Reading a minibinder's interface with a cold shock domain

A phenylalanine lying exposed on a strand, with other aromatic rings around it, is the landmark of this site. It belongs to the target, a cold shock domain-containing protein from Bradyrhizobium. The binder is a helical miniprotein of 94 residues.

Target sequence: MLGTVVKWFDENRFGFAKPDTLPFDVFVHADSIIDQGRLHVGQRIAFDLAPTARMGLKPRAARVSIVGAASFDEPPSRSRQKN

Starting binder: SNLNKSSQKIFKKFIKKLVQELEAAIESSKSEEEAYSKAMSIIMENFEEYEKEIKKAGEKMSKKQTEAFMSIVQAFQDNEPDLEDLEKLAKLLQ

Folding the sequences together gives this model.
Amino acid sequence: MLGTVVKWFDENRFGFAKPDTLPFDVFVHADSIIDQGRLHVGQRIAFDLAPTARMGLKPRAARVSIVGAASFDEPPSRSRQKN
Amino acid sequence: SNLNKSSQKIFKKFIKKLVQELEAAIESSKSEEEAYSKAMSIIMENFEEYEKEIKKAGEKMSKKQTEAFMSIVQAFQDNEPDLEDLEKLAKLLQ
């Protein structure tokens, strides 16, 4: 499942992502990141959602990975840096 | 100094408002999906306010405060949100 980080609280090691295909945001914790990437607002991520016991989806991401490979630098972005 | 007292007051205000808004969202929602959508927005917005206040006071979220907040978030993970569990957590954090 693909989504975009909409909020990231780096010091507290969690945030929220909007899935491309679901009408609600999901919670993301840094401990669920399976690669060495750091998240920021706008980051594209791939993740799983576990089903709940009541046939719903948990609003929490698991097995989070950064889309666009593991560069040692951040992906190109429209930040104050043009690089 | 009053460093610990300031951090506890800011956190207590945050949790109290958070639980109150989550309870209202659960009661007003017609489906689990609606409740989850409201809950995620409420959590994100309230934590953002908390972060501003705690940083302005020169404080940080403690490990115990983080665990308590994560317990509230996890209440939406297993089943449907439970108002009684949220209320118990808010009281323990006072």
């Amino acid at each position: 499942m693909l989504g975009t980080v909409v909020k990231w609280f780096d010091e507290n090691r969690f945030g929220f992502a909007k899935p491309d295909t679901l009408p609600f945001d999901v919670f993301v914790h840094a401990d669920s990141i399976i690669d060495q990437g750091r998240l920021h607002v706008g980051q594209r991520i791939a993740f799983d959602l576990a089903p709940t016991a009541r046939m719903g989806l948990k609003p929490r991401a698991a097995r989070v990975s950064i889309v666009g490979a593991a560069s040692f630098d951040e992906p190109p972005s429209r930040s104050r840096q043009k690089n | 100094s009053n460093l610990n007292k300031s951090s506890q007051k800011i956190f207590k205000k945050f949790i109290k408002k958070l639980v109150q808004e989550l309870e209202a969202a659960i009661e007003s929602s017609k489906s689990e999906e609606e409740a989850y959508s409201k809950a995620m927005s409420i959590i994100m917005e309230n934590f953002e306010e908390y972060e501003k206040e705690i940083k302005k006071a020169g404080e940080k979220m403690s490990k115990k405060q983080t665990e308590a907040f994560m317990s509230i978030v996890q209440a939406f993970q297993d089943n449907e949100p439970d108002l009684e569990d949220l209320e118990k957590l808010a009281k323990l954090l006072q």

That landmark is the target's F14, accompanied on the strands by F9, F16 and F27 and bordered by polar residues and loops. The binder faces them with helices 2 and 3. None of these binders has been made or tested: structures and binding effects alike are computed. Each design is compared with the parent, the best design so far, and its substitutions are kept only if it becomes the new parent.

Q: Briefly: M70→R and binding?

A: Predicted binding suffers greatly. The parent's M70, on helix 3, rests against the target's F14 and F27. With arginine, no reliable complex emerges, probably because a charged group is hard to bury between these rings.

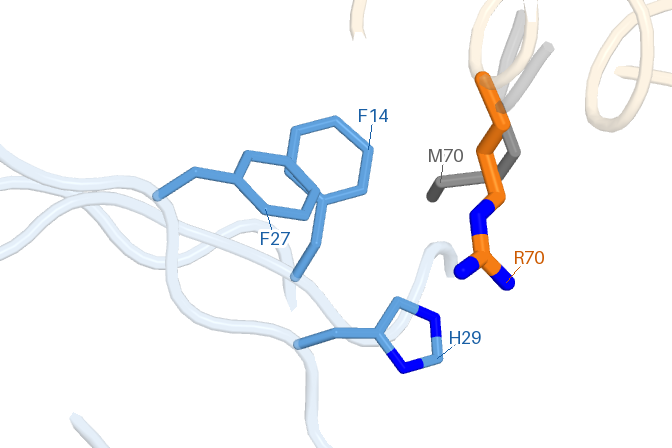
M70→R beside the target's F14, F27 and H29, with the old side chain gray, the new one orange and target residues blue. These views use one predicted model apiece and draw its polar contacts as dashes; the text counts only contacts that most of the models share.

Q: Does F47→Y/K55→L improve binding to the target?

A: No, it is predicted to make binding much worse. On helix 2, F47 meets the target's F9, N12 and F14, while K55 only grazes its E11. The variant's placement is uncertain. Tyrosine's hydroxyl may crowd the site, but either substitution could be responsible.

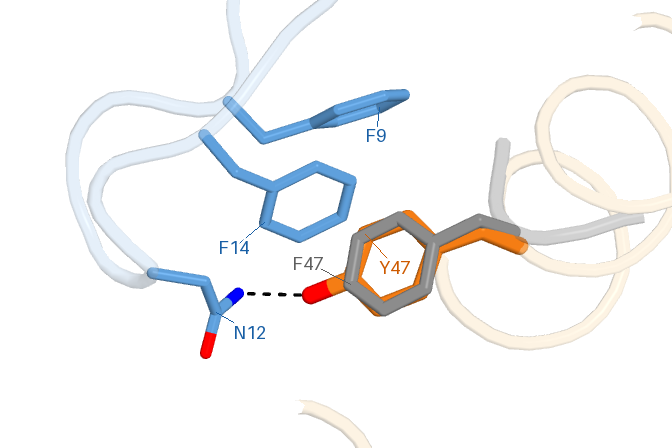
F47→Y with the target's F9, N12 and F14.

Q: What happens to binding when the binder carries Y36→Q?

A: Binding is expected to deteriorate. Y36, on helix 2, lies against P59 in a target loop, and the glutamine variant has no dependable binding geometry. Aromatic rings pair well with proline, and an amide likely makes a poor replacement.

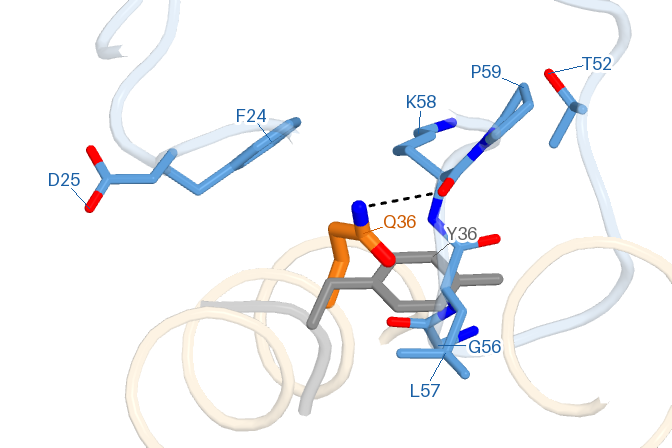
Y36→Q near the target's F24, T52 and P59.

Q: Briefly: Q77→I and binding?

A: The prediction improves. Q77, on helix 3, touches only the target's R60, whereas isoleucine also reaches its F27 and P59. Covering those nonpolar surfaces seems to outweigh the loss of a salt bridge between the binder's K60 and the target's E11. This design becomes the parent.

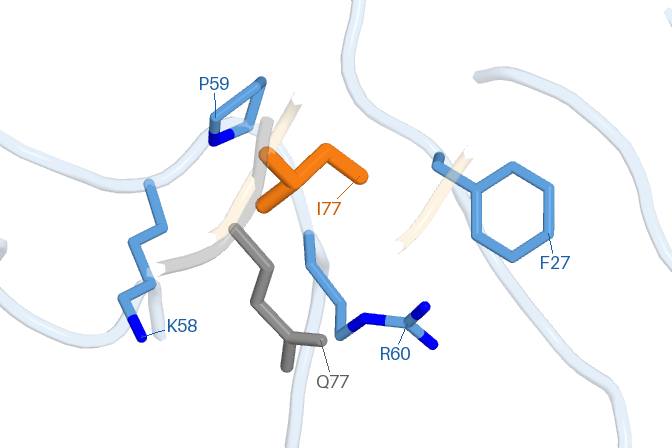
Q77→I among the target's F27, K58, P59 and R60.

Q: Does E32→S/E80→P improve binding to the target?

A: No, it is roughly neutral in the model. The parent's E32, on helix 2, and E80, in a loop, now only brush the target's R54. Serine makes no lasting contact, and proline settles against the target's T52. Both positions appear tolerant, but the parent stays.

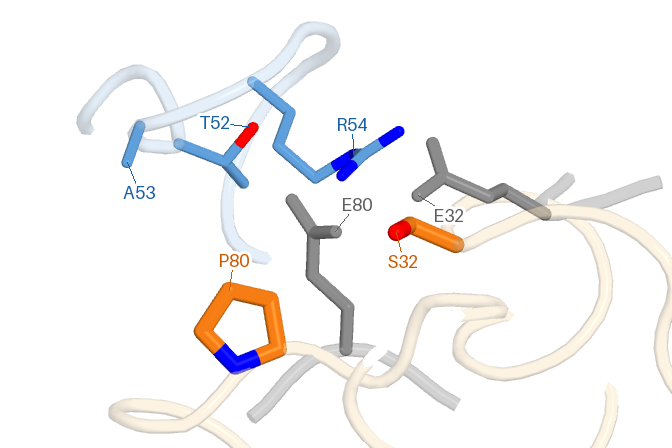
E32→S/E80→P near the target's T52, A53 and R54.

Q: What happens to binding when the binder carries M70→E/I77→R/E80→L?

A: Computed binding falls sharply, and no trustworthy arrangement is found. The parent's M70 covers the target's F14, F27 and H29, and I77 covers its F27, P59 and R60. Charging both binder positions is a likelier cause than changing the peripheral E80, though their effects cannot be separated.

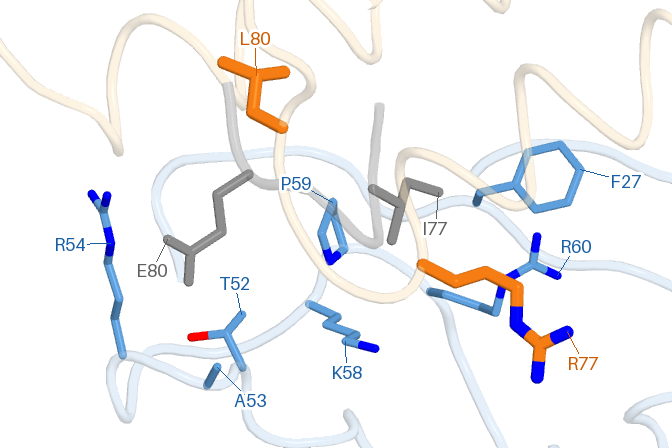
I77→R/E80→L laid onto the parent's pose, near the target's F27, R54, P59 and R60.

Q: Briefly: E33→D/Y36→Q/D78→K and binding?

A: Predicted binding is badly impaired, leaving the complex ill defined. On helix 2, E33 leans on the target's P23 and F24, and Y36 on its P59. On helix 3, D78 skims the target's K58. Y36→Q is already unfavorable alone in the starting binder; a shorter side chain at 33 and a lysine facing a lysine may add to the cost.

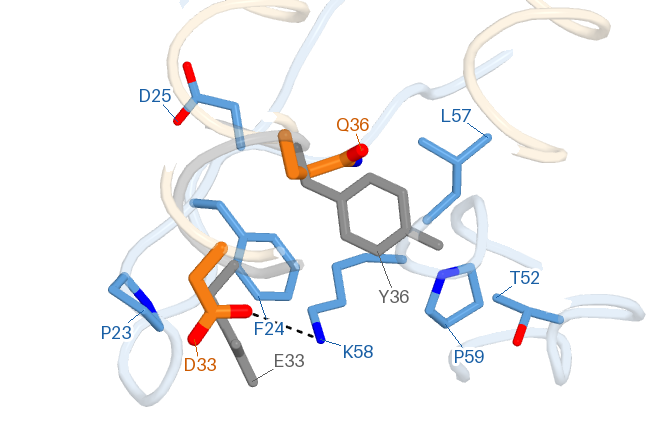
E33→D/Y36→Q with the target's P23, F24 and P59.

Q: Does E33→L/I43→Q/M44→S improve binding to the target?

A: No, the model has it binding far worse, with no settled position. Along helix 2, E33 meets the target's P23 and F24, I43 its F16, and M44 its K7 and F16. Polar replacements at 43 and 44 plausibly strip F16 of hydrophobic cover, although no substitution is isolated here.

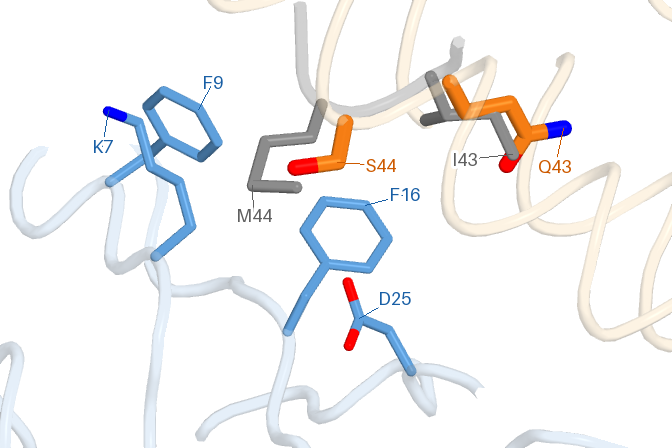
I43→Q/M44→S with the target's K7, F9, F16 and D25.

Q: What happens to binding when the binder carries F47→M?

A: Binding is predicted to deteriorate severely. Methionine still touches the target's F9 and F14 but gives up its N12. Being hydrophobic is apparently not enough: phenylalanine's flat, rigid ring seems to fit this space better than a flexible chain.

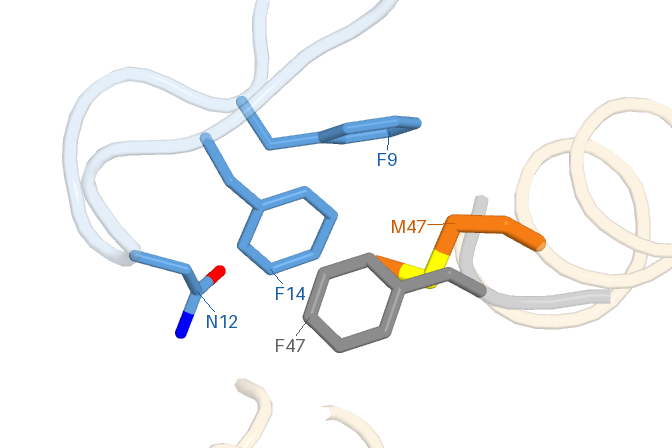
F47→M beside the target's F9, N12 and F14.

Q: Briefly: E48→Q/D78→A and binding?

A: Expected binding drops steeply, and the docking becomes unreliable. E48, on helix 2, forms a salt bridge with the target's K7 and touches its F9; D78 sits lightly against its K58. Both substitutions remove negative charge near a lysine, which may explain their joint effect.

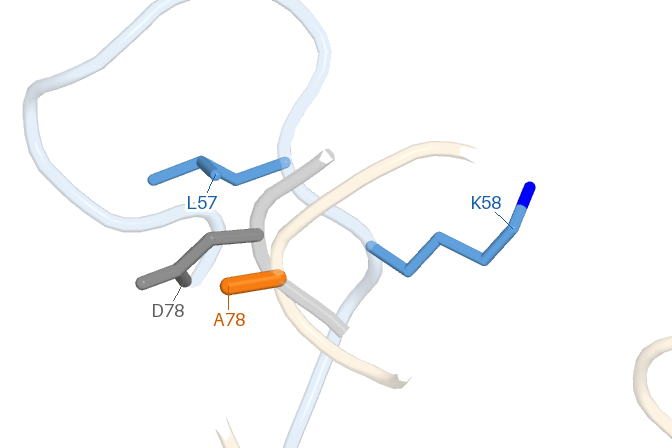
D78→A near the target's L57 and K58.

Q: Does E32→D/F69→M/D78→S improve binding to the target?

A: No, predicted binding is much worse, and the model cannot place the binder with confidence. F69, on helix 3, contacts the target's F14, while E32 and D78 have only marginal contact with its R54 and K58. Losing the ring at 69 or the charge at 78 could each contribute.

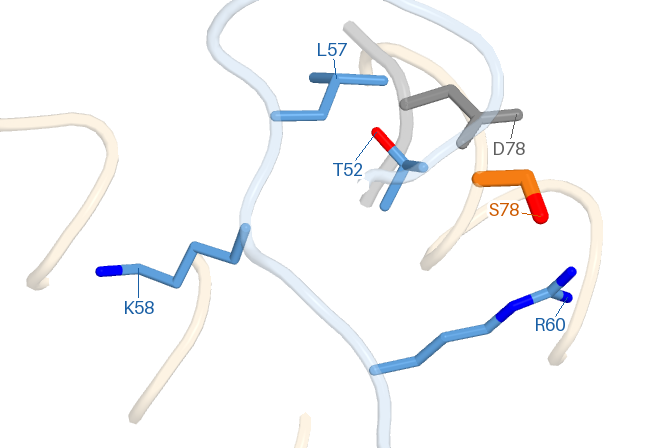
D78→S near the target's T52, L57, K58 and R60.

Q: What happens to binding when the binder carries V73→K?

A: Modelled binding deteriorates greatly. V73, on helix 3, sits on the target's F27. Lysine yields no convincing complex, presumably because it is long and charged where a compact, nonpolar side chain fits.

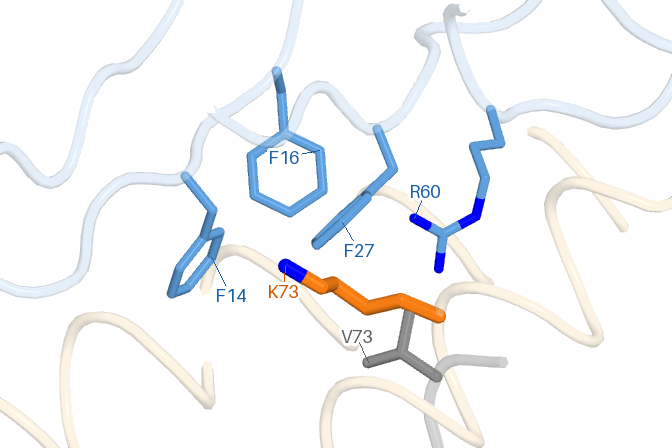
V73→K laid onto the parent's pose, with the target's F14, F16, F27 and R60.

Q: Briefly: Y36→E and binding?

A: The predicted loss is large. Glutamate still reaches the target's P59, though elsewhere the binder's E48 loses touch with the target's F9. As with glutamine, the missing ring is the likely problem: keeping a contact does not guarantee keeping its quality.

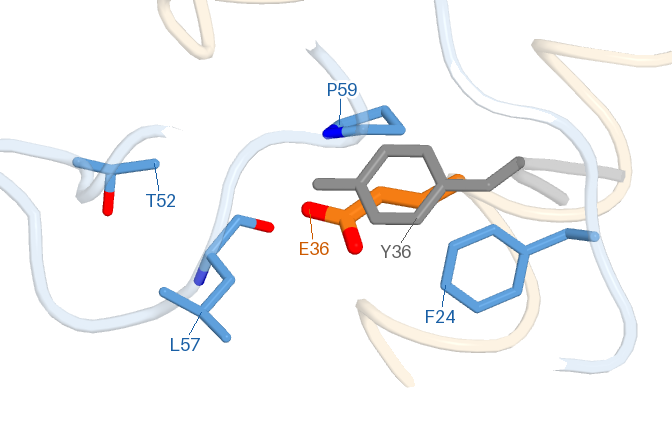
Y36→E with the target's F24, T52, L57 and P59.

Q: Does F47→D/E80→L improve binding to the target?

A: No, it is computed to be far worse, with no clear binding mode. Aspartate puts a small, charged group where F47 meets the target's F9, N12 and F14. That probably matters more than losing E80's faint contact with the target's R54, since F47→M alone is also costly.

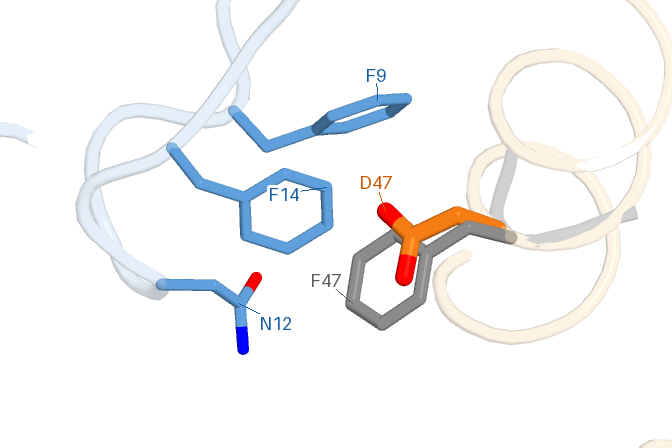
F47→D laid onto the parent's pose, beside the target's F9, N12 and F14.

Q: What happens to binding when the binder carries Y36→Q/F47→K?

A: Binding is expected to weaken drastically, and the orientation is left in doubt. The binder loses the ring against the target's P59 and the ring against its F9, N12 and F14. The result agrees with the single substitutions at both positions.

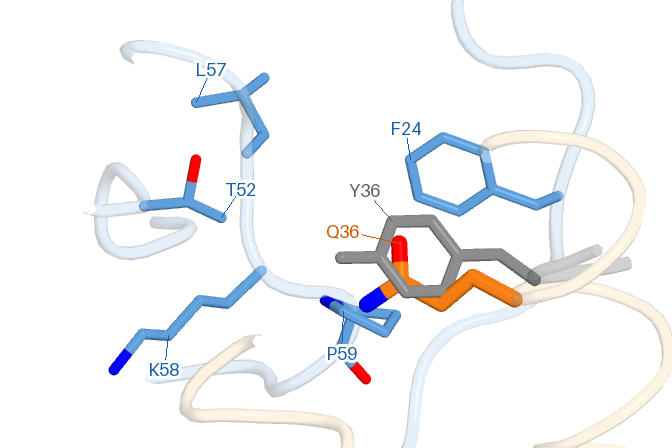
Y36→Q laid onto the parent's pose, near the target's F24, L57 and P59.

Q: Briefly: E48→D/F69→V and binding?

A: The prediction worsens. Aspartate preserves the salt bridge with the target's K7 and the contact with its F9, but valine no longer reliably reaches its F14. The binder's T66 gains a hydrogen bond to the target's N12, apparently too little compensation. The lost ring is the likelier cause.

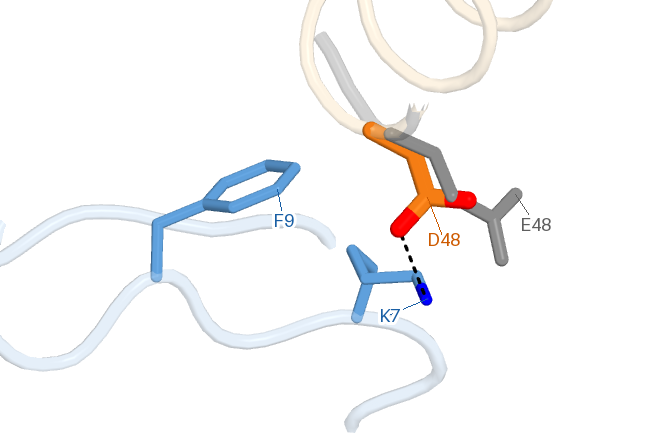
E48→D with the target's K7 and F9, the parent laid onto the new pose.

Q: Does E32→I/K60→R improve binding to the target?

A: Yes, according to the model. I32 brushes the target's T52 as well as the R54 that glutamate grazed. The binder's loop position 60 makes no persistent contact as either lysine or arginine. Its E80 gains a hydrogen bond to the backbone of the target's A53, but these small shifts do not clearly explain the gain. This design becomes the parent.

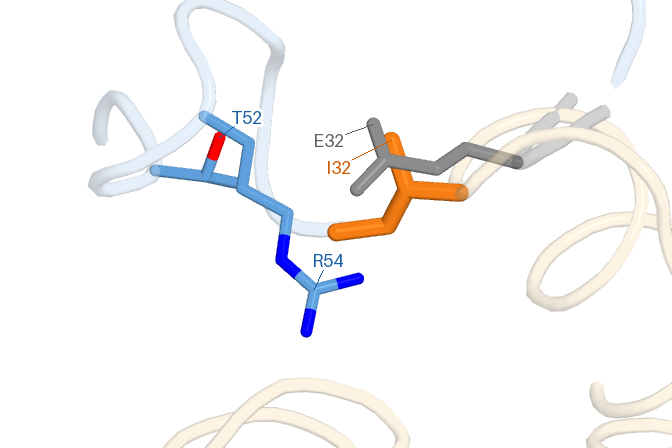
E32→I near the target's T52 and R54.

Q: What happens to binding when the binder carries I77→L?

A: Predicted binding declines. In this parent, I77 touches the target's F27, K58, P59 and R60; leucine keeps all but K58. The binder's E80 also shifts from the target's T52 to its R54. The two side chains are isomers, so where the chain branches appears to matter.

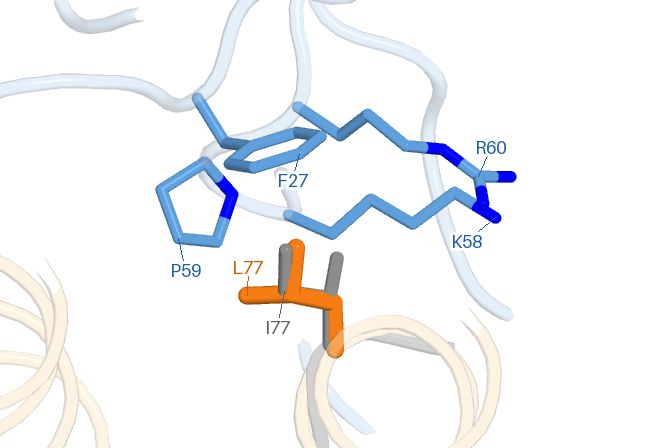
I77→L among the target's F27, K58, P59 and R60.

Q: Briefly: E48→D/T66→N/M70→I and binding?

A: Predicted binding improves. On helix 3, T66 has no regular partner in the parent, while N66 rests against the target's N12 and hydrogen bonds to both its side chain and backbone. I70 keeps methionine's contacts with the target's F14, F27 and H29. D48 retains the salt bridge to the target's K7 but leaves its F9. The new hydrogen bonds are a plausible reason, though the credit belongs to the set. All three substitutions are kept.

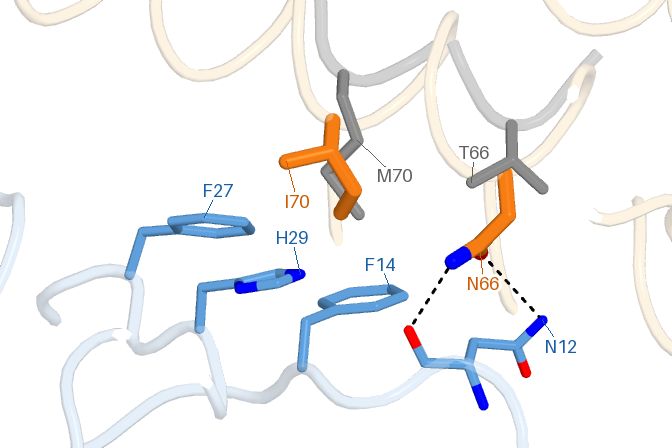
T66→N/M70→I with the target's N12, F14, F27 and H29.

That last design is the best overall. It carries E32→I/E48→D/K60→R/T66→N/M70→I/Q77→I, has a confidently modelled interface, and is predicted to bind far better than the starting binder.

Final binder: SNLNKSSQKIFKKFIKKLVQELEAAIESSKSIEEAYSKAMSIIMENFDEYEKEIKKAGERMSKKQNEAFISIVQAFIDNEPDLEDLEKLAKLLQ

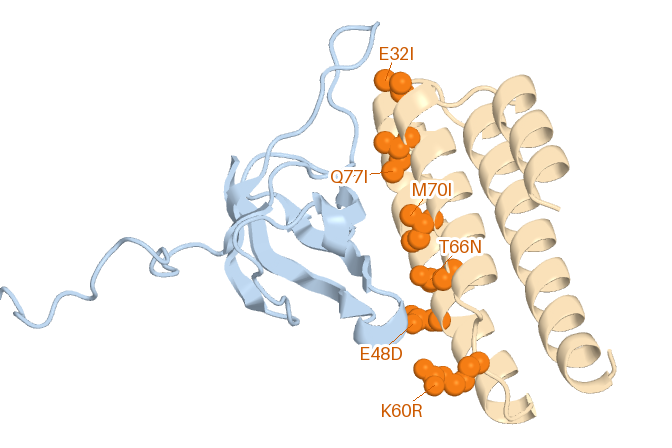
The whole final complex, with the target pale blue, the binder pale orange and side chains that differ from the start as orange spheres.

For this target, the predictions favor nonpolar cover over the aromatic strands, with close attention to shape. On the binder, that means phenylalanine at 47 against the target's F9 and F14, methionine or isoleucine at 70 between its F14 and F27, and a compact valine at 73 on its F27. Tyrosine at 36 and isoleucine at 77 extend the cover to the target's P59. Combined substitutions also suggest keeping the binder's I43 and M44 over the target's F16, and its F69 beside the target's F14.

Around the rim, the favored design supplies polar partners, though none is varied alone: an acid at 48 for the target's K7, asparagine at 66 for its N12, and aspartate at 78 for its K58 backbone and R60 side chain. Binder positions 32 and 80 look more forgiving. The predictions argue against positive charge at 70 or 73, against giving up the rings at 36 or 47, and against assuming that one hydrophobic side chain can stand in for another.